Biochemist: The target is an ArsR family transcriptional regulator from a Candidatus Bathyarchaeota archaeon, possibly just one domain: MKLRLVASSILDILEREGAGEEEEIYKQIQRLHGDIDRRMFEELLMCLEIQGLIRVSDLSRDRRRIEPVRSEGWGSSSEI

The starting binder is a nanobody: QVQLVESGGGLVQAGGSLRLSCAASGLTISDYIMGWFRQAPGKEREFVAAIFESVPPLYADSVKGRFTISRDNSKNTQYLQMNSLKPEDTAVYYCAAQHIAGRSSSRGLRYWGQGTQVTVSS

Predicted starting complex, target first:
Amino acid sequence: MKLRLVASSILDILEREGAGEEEEIYKQIQRLHGDIDRRMFEELLMCLEIQGLIRVSDLSRDRRRIEPVRSEGWGSSSEI
Amino acid sequence: QVQLVESGGGLVQAGGSLRLSCAASGLTISDYIMGWFRQAPGKEREFVAAIFESVPPLYADSVKGRFTISRDNSKNTQYLQMNSLKPEDTAVYYCAAQHIAGRSSSRGLRYWGQGTQVTVSS
């Protein structure tokens, strides 16, 4: 499994679309990378959030919005 | 009532090593993303390391290659092995926990420990 490729694909989707709902992004990632499981997808999102590359917010109890970020955030990692 | 208790901090010479422990109660660490943050005097709290179930651990650039995060689910404890310590690593180190299946809108980890002091002398 090339986790860097999956993470890059998530960021590419967000760069093109500006933002998206978590479920929609998950479906796109499954089409691109086959059977990535839900826990791995969630952990990748949390990695990206910790690195300050994405921002996650709630639309409702069960729906989340994901947006790209270019500035520093949670972690001290460099930009992409 | 979740409680995260850090231990293993102290005074060490530059180039030395310390191993921090974080024992959890009130939660099962395998259900959580576990991590470490640190705060030096006059600075904002910064990310150090996080350990996941399915993906590789994540480290801040400043500690990569020197620090190793690990967990022991049977002891409900996570660890931070800190090698090749530098004076710049001097800080209070905090254990943190974020629920994997919970809300992901948090700007930081959901639960925090009280912190343990690490002081690296030159």

Where does it sit?

Structural biologist: Mainly on a helical surface, from target Arg39 to Gln51, plus Leu3. The binder's CDR2 backbone hydrogen-bonds to target Glu43, while CDR1, CDR3 and the framework add contacts nearby. Numbering runs sequentially along each chain, without an antibody scheme. All structures and outcomes here are model predictions, untested by experiment.

Biochemist: Call the best design so far the template. What does P56M/I100Q do to the starting one?

Structural biologist: Binder Pro56 rests against target Leu3, and Ile100 against target Arg39. The variant is predicted to bind far worse. No reliable pose emerges, and neither change can be singled out.

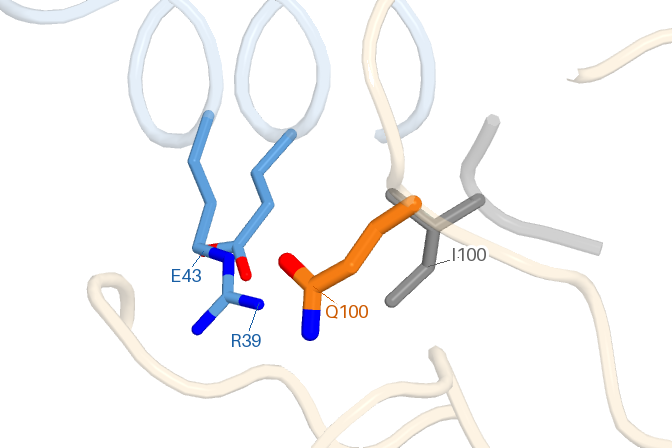
I100Q near target Arg39 and Glu43, with the old side chain gray, the new one orange and target residues blue. Only one of the repeated predictions is pictured each time, with dashes for its possible hydrogen bonds; the text counts only contacts that most of the models share.

Biochemist: And V55A/G108R?

Structural biologist: Binder Val55 contacts target Leu3, Glu43 and Leu44, while Gly108 has no steady partner. The pair is predicted to impair binding severely. The pose is uncertain, but alanine may leave a hydrophobic gap, or arginine may disturb CDR3.

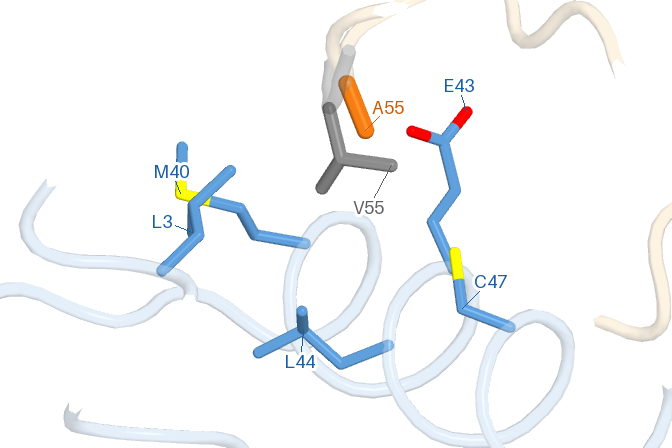
V55A among target Leu3, Met40, Glu43, Leu44 and Cys47.

Biochemist: What about I33V/S54V?

Structural biologist: Binder Ile33 touches target Met46. Ser54 touches target Met40 and hydrogen-bonds through its backbone to Glu43. This is predicted to improve binding and becomes the template. The pose shifts, with those contacts kept and Val54 also lying against target Arg39 and Glu43. Valine plausibly covers the carbon stems of these charged side chains better, though either change could contribute.

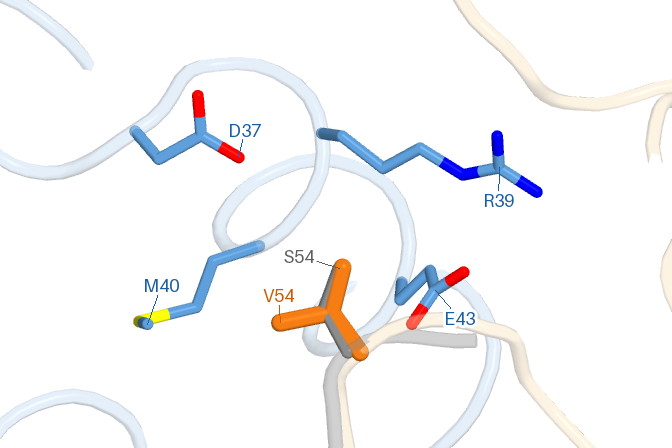
S54V beside target Asp37, Arg39, Met40 and Glu43.

Biochemist: How does V33L/A50I fare?

Structural biologist: Binder Val33 meets target Met46, and binder Ala50 grazes the target's Ile50. The variant is predicted to bind worse. Leu33 adds target Glu43 and the two isoleucines meet, but the pose moves, and target Met46 trades binder Gln98 for Phe52. The extra bulk may push the surfaces out of register.

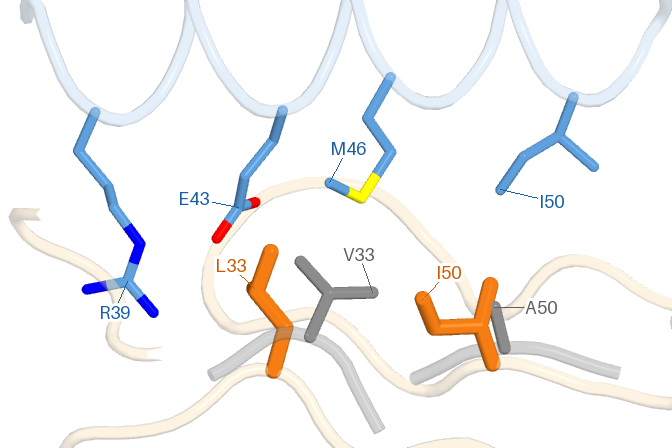
V33L/A50I with target Arg39, Glu43, Met46 and Ile50.

Biochemist: And F52N/I100L/G102Q?

Structural biologist: Binder Phe52 in CDR2 lies on target Glu43 and Cys47. In CDR3, Ile100 meets target Arg39, and Gly102 skims target Glu42 and Arg64. The combination is computed to be strongly unfavorable. It yields no dependable pose; losing the aromatic ring is one possible cause.

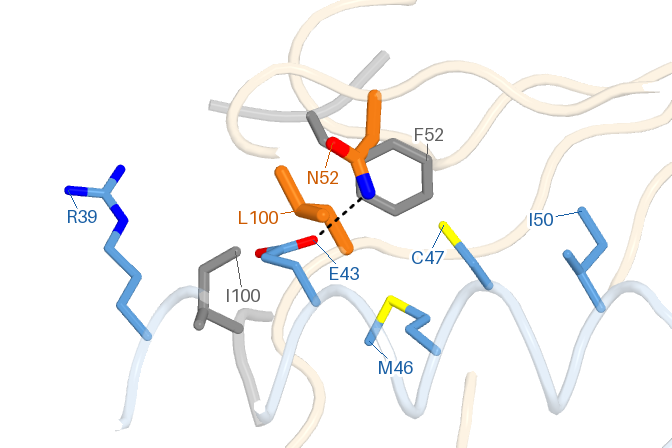
F52N/I100L with target Arg39, Glu43, Met46, Cys47 and Ile50.

Biochemist: What happens with F52E/R110E?

Structural biologist: Binder Phe52 covers target Glu43 and Cys47, whereas Arg110 makes no lasting contact. These changes are predicted to be very harmful. The binder cannot be placed confidently, but a carboxylate at 52 would probably be costly to bury beside target Glu43.

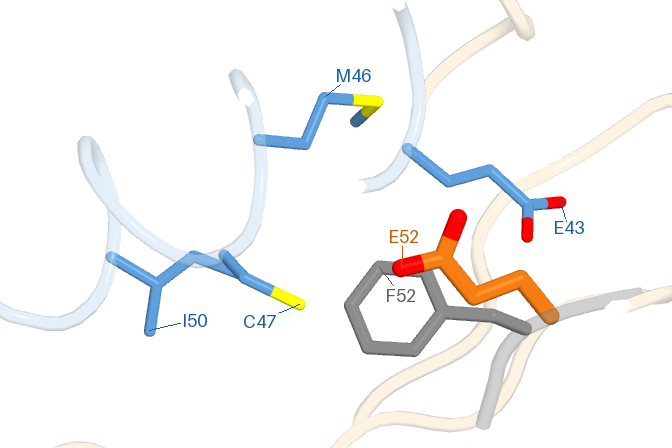
F52E laid onto the template's pose, near target Glu43, Met46, Cys47 and Ile50.

Biochemist: And T28D/S30N/L109F?

Structural biologist: Binder Ser30 in CDR1 has a backbone hydrogen bond to target Arg39; Thr28 and Leu109 lack steady partners. The variant is predicted to bind better and is carried forward. Asn30 keeps the bond, Asp28 stays free, and Phe109 in CDR3 reaches target Ile50. That added hydrophobic contact is the likeliest explanation, although its effect is not isolated.

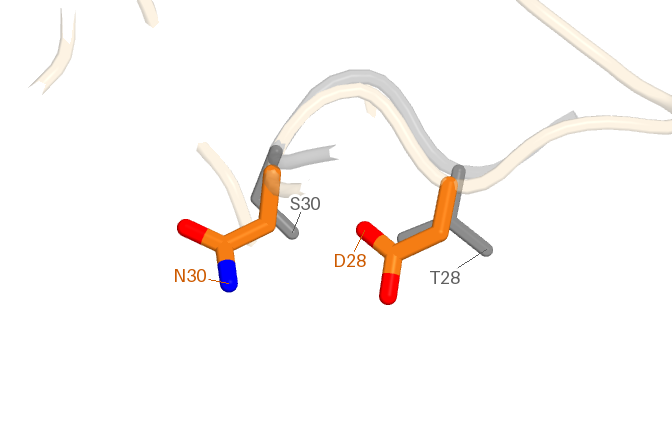
S30N and T28D, with no target residue close enough to draw.

Biochemist: What about F52V/I100D/S105Y?

Structural biologist: Binder Phe52 contacts target Glu43 and Cys47, Ile100 now meets target Arg39 and Glu42, and Ser105 brushes target Asp58. This set is predicted to impair binding greatly. Without a trustworthy pose, I can only suggest lost ring packing, or repulsion between Asp100 and target Glu42.

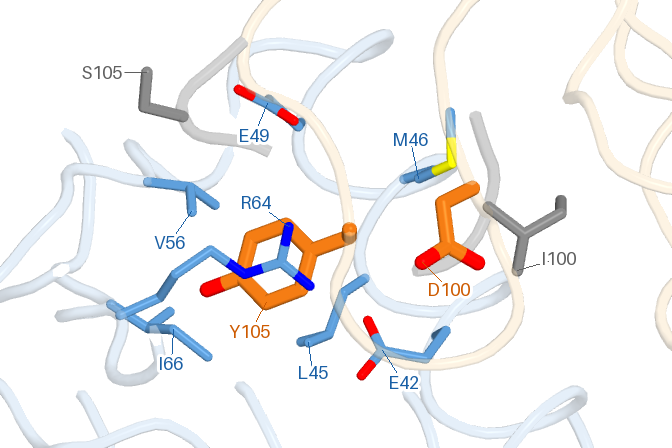
S105Y and I100D laid onto the template's pose, with target residues including Glu42, Met46, Glu49 and Arg64.

Biochemist: And Y32A/I100L?

Structural biologist: Binder Tyr32 only grazes target Arg39, while Ile100 leans on that arginine and target Glu42. The pair is predicted to be harmless but no better, so the template stays. Leu100 adds target Glu43 and Phe109 adds target Met46, so more contacts need not mean a better design.

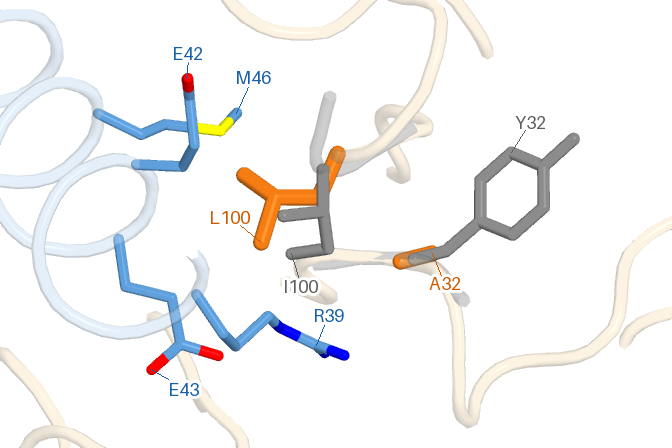
I100L and Y32A near target Arg39, Glu42, Glu43 and Met46.

Biochemist: How about V33K/F52Y/S104H?

Structural biologist: Binder Val33 sits on target Met46, Phe52 on target Glu43 and Cys47, and Ser104 lightly touches target Asp58 and Arg64. The variant is predicted to bind much worse. Its pose is unresolved; perhaps this largely nonpolar patch tolerates lysine's charge or tyrosine's hydroxyl poorly.

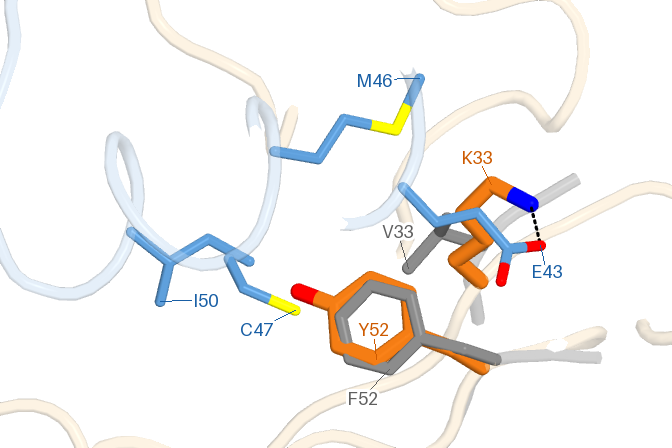
F52Y and V33K beside target Glu43, Met46, Cys47 and Ile50.

Biochemist: And I100R/R103K/F109S?

Structural biologist: Binder Ile100 contacts target Arg39 and Glu42, Arg103 has no stable partner, and Phe109 covers target Ile50. The result is computed to be unfavorable. Arg100 forms a salt bridge with target Glu43, and Lys103 skims target Asp58 and Arg64. However, Ser109 loses target Ile50 and Asn30 loses its hydrogen bond, which may outweigh the new ion pair.

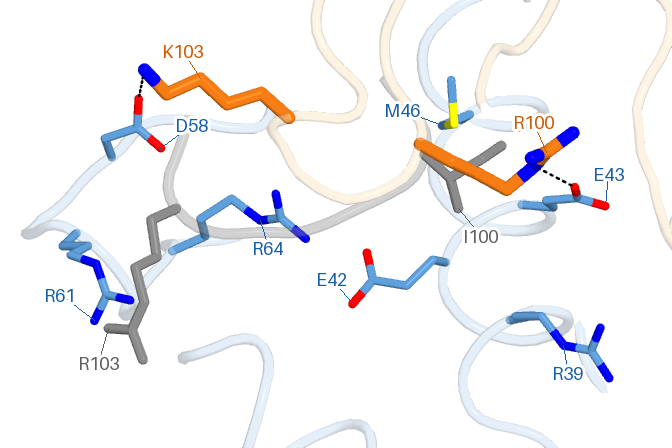
I100R/R103K with target residues including Arg39, Glu43, Asp58 and Arg64.

Biochemist: What does N30S/Q98W/I100L do?

Structural biologist: Binder Asn30 has a backbone hydrogen bond to target Arg39, Gln98 touches target Met46, and Ile100 touches target Arg39 and Glu42. The changes are predicted to be helpful, giving a new template. Trp98 spans target Met46, Glu49 and Ile50, and Leu100 moves onto Met46. Binder Arg107 gains a salt bridge to target Glu49, and Val55 gains target Leu3 and Met40, though Ser30 lets go of target Arg39. The broad indole probably helps cover the hydrophobic helix face, but no single change can be credited.

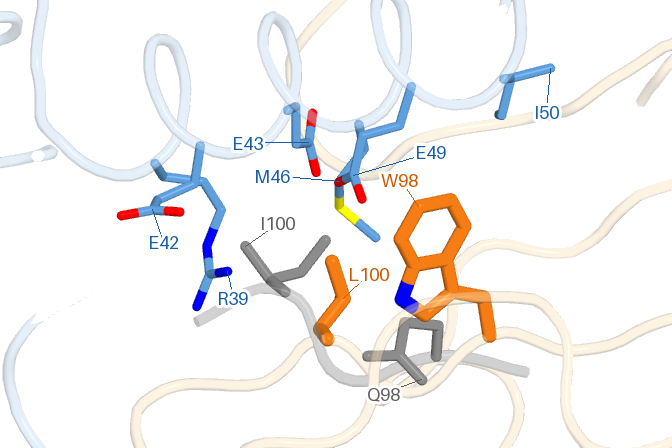
I100L and Q98W with target residues including Met46, Glu49 and Ile50.

Biochemist: What about F52L/V54L/V55L?

Structural biologist: All are in CDR2. Binder Phe52 lies across target Glu43, Cys47 and Ile50. Val54 meets target Arg39, Met40 and Glu43, and Val55 meets target Leu3, Met40, Glu43 and Leu44. The variant is predicted to bind far worse. Leu54 and Leu55 keep their partners and backbone hydrogen bonds, but Leu52 retains only target Cys47, and binder Pro56 leaves target Leu3. Leucine may be a poor substitute for the flat ring, or the enlarged neighbors may crowd the loop.

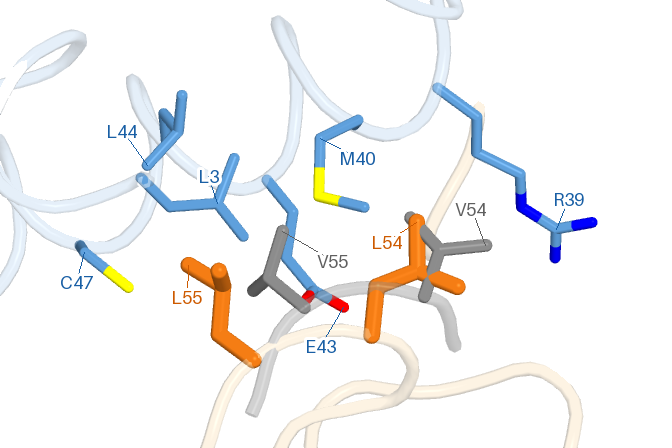
V55L and V54L among target Leu3, Arg39, Met40, Glu43, Leu44 and Cys47.

Biochemist: And D31Q/Y32N/R110K?

Structural biologist: None of these binder residues touches the target consistently. The variant is predicted to bind about equally well, and the template is kept. The replacements make no steady contact either, which probably explains the tolerance.

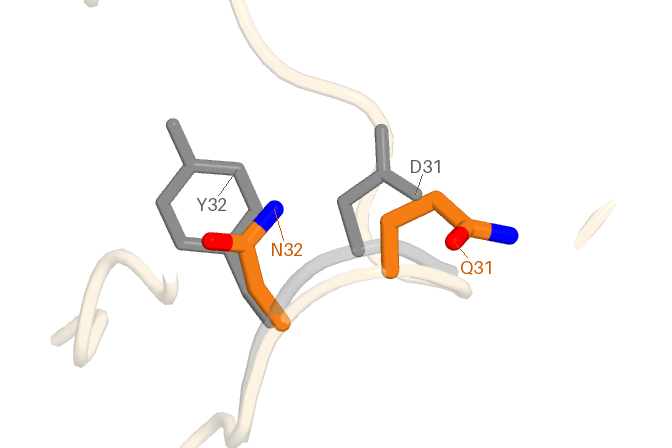
D31Q and Y32N, with no target residue near enough to draw.

Biochemist: How does F52W/H99F fare?

Structural biologist: Binder Phe52 covers target Glu43, Cys47 and Ile50, while His99 just brushes target Met46. The pair is computed to be highly unfavorable. Both replacements keep those partners, and the binder even gains contacts with target Arg39 and Val56. However, Val55 loses target Met40, Trp98 loses target Glu49, and Gly102 loses its backbone hydrogen bond to target Arg64. The larger ring may unsettle the surrounding fit, though the contacts alone hardly explain so large a drop.

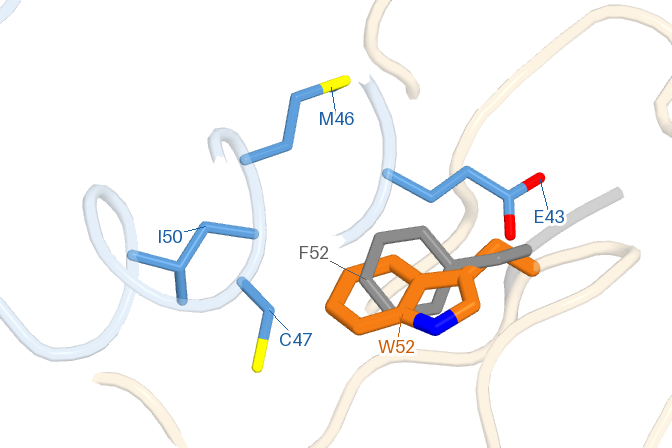
F52W beside target Glu43, Met46, Cys47 and Ile50.

Biochemist: And F52E/E53S/V54S?

Structural biologist: Binder Phe52 sits on that same patch, Glu53 forms a salt bridge with target Arg39, and Val54 rests on target Arg39, Met40 and Glu43. The latter two also make backbone hydrogen bonds to Glu43. The changes are predicted to be severely harmful. No convincing pose results, possibly because they strip away nonpolar surface and an ion pair while placing an acid against target Glu43.

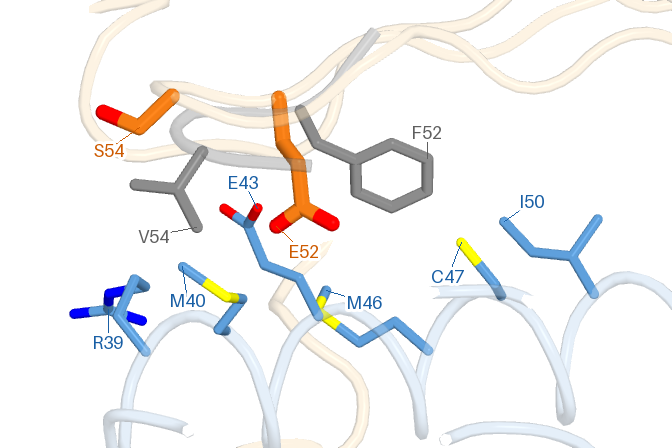
F52E and V54S laid onto the template's pose, with target Arg39, Met40, Glu43, Met46, Cys47 and Ile50.

Biochemist: What happens with F52N/E53P/S105Y?

Structural biologist: Binder Phe52 spans target Glu43, Cys47 and Ile50, Glu53 engages target Arg39 and Glu43, and Ser105 grazes target Asp58. This variant is predicted to bind much worse. Asn52 only skims target Glu43 and Cys47, Tyr105 finds no steady partner, and Val55 loses target Met40. Pro53 rests against target Arg39 and Glu43 without the salt bridge or hydrogen bond, as expected of a residue with neither a charge nor a backbone NH. Both CDR2 changes probably contribute.

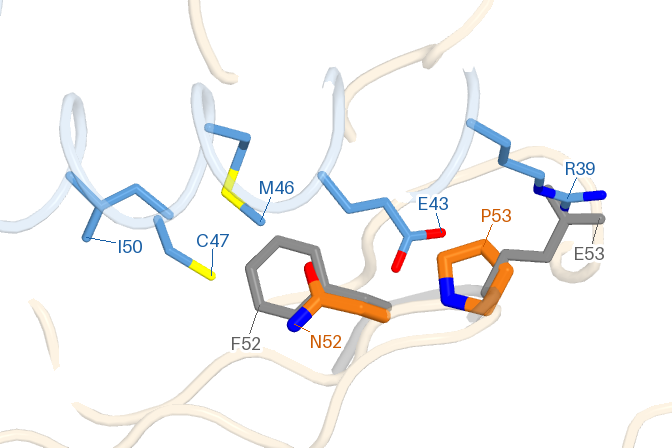
F52N/E53P with target Arg39, Glu43, Met46, Cys47 and Ile50.

Biochemist: Which design is best overall?

Structural biologist: The template produced by N30S/Q98W/I100L, which is predicted to bind far better than the start, with a confidently modelled interface. With position 30 back to serine, it carries T28D/I33V/S54V/Q98W/I100L/L109F: QVQLVESGGGLVQAGGSLRLSCAASGLDISDYVMGWFRQAPGKEREFVAAIFEVVPPLYADSVKGRFTISRDNSKNTQYLQMNSLKPEDTAVYYCAAWHLAGRSSSRGFRYWGQGTQVTVSS

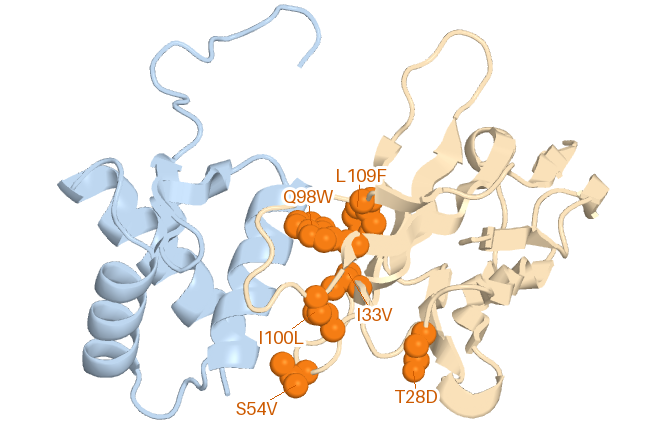
The whole final complex, with the target pale blue, the binder pale orange and side chains that differ from the start as orange spheres.

Biochemist: So what does this target want from a binder?

Structural biologist: The predictions favor a close-fitting nonpolar cover for its helix. In CDR2, that means Phe52 over target Glu43, Cys47 and Ile50, compact valines at 54 and 55, and a backbone at 53 to 55 free to hydrogen-bond to target Glu43. Around target Met46 and Ile50, they favor binder Val33 and Leu100 together with aromatic Trp98 and Phe109. Complementary charges complete the modelled interface: binder Glu53, Arg103 and Arg107 pair with target Arg39, Asp62 and Glu49, respectively. Binder positions 31, 32 and 110 appear more tolerant.

The predictions argue most against replacing Phe52: every variant that does so fares far worse, although each also carries other changes. With the same caveat, they disfavor polar or charged residues at 100, shrinking or enlarging Val55, proline at 53, and added bulk at 33 and 50 together.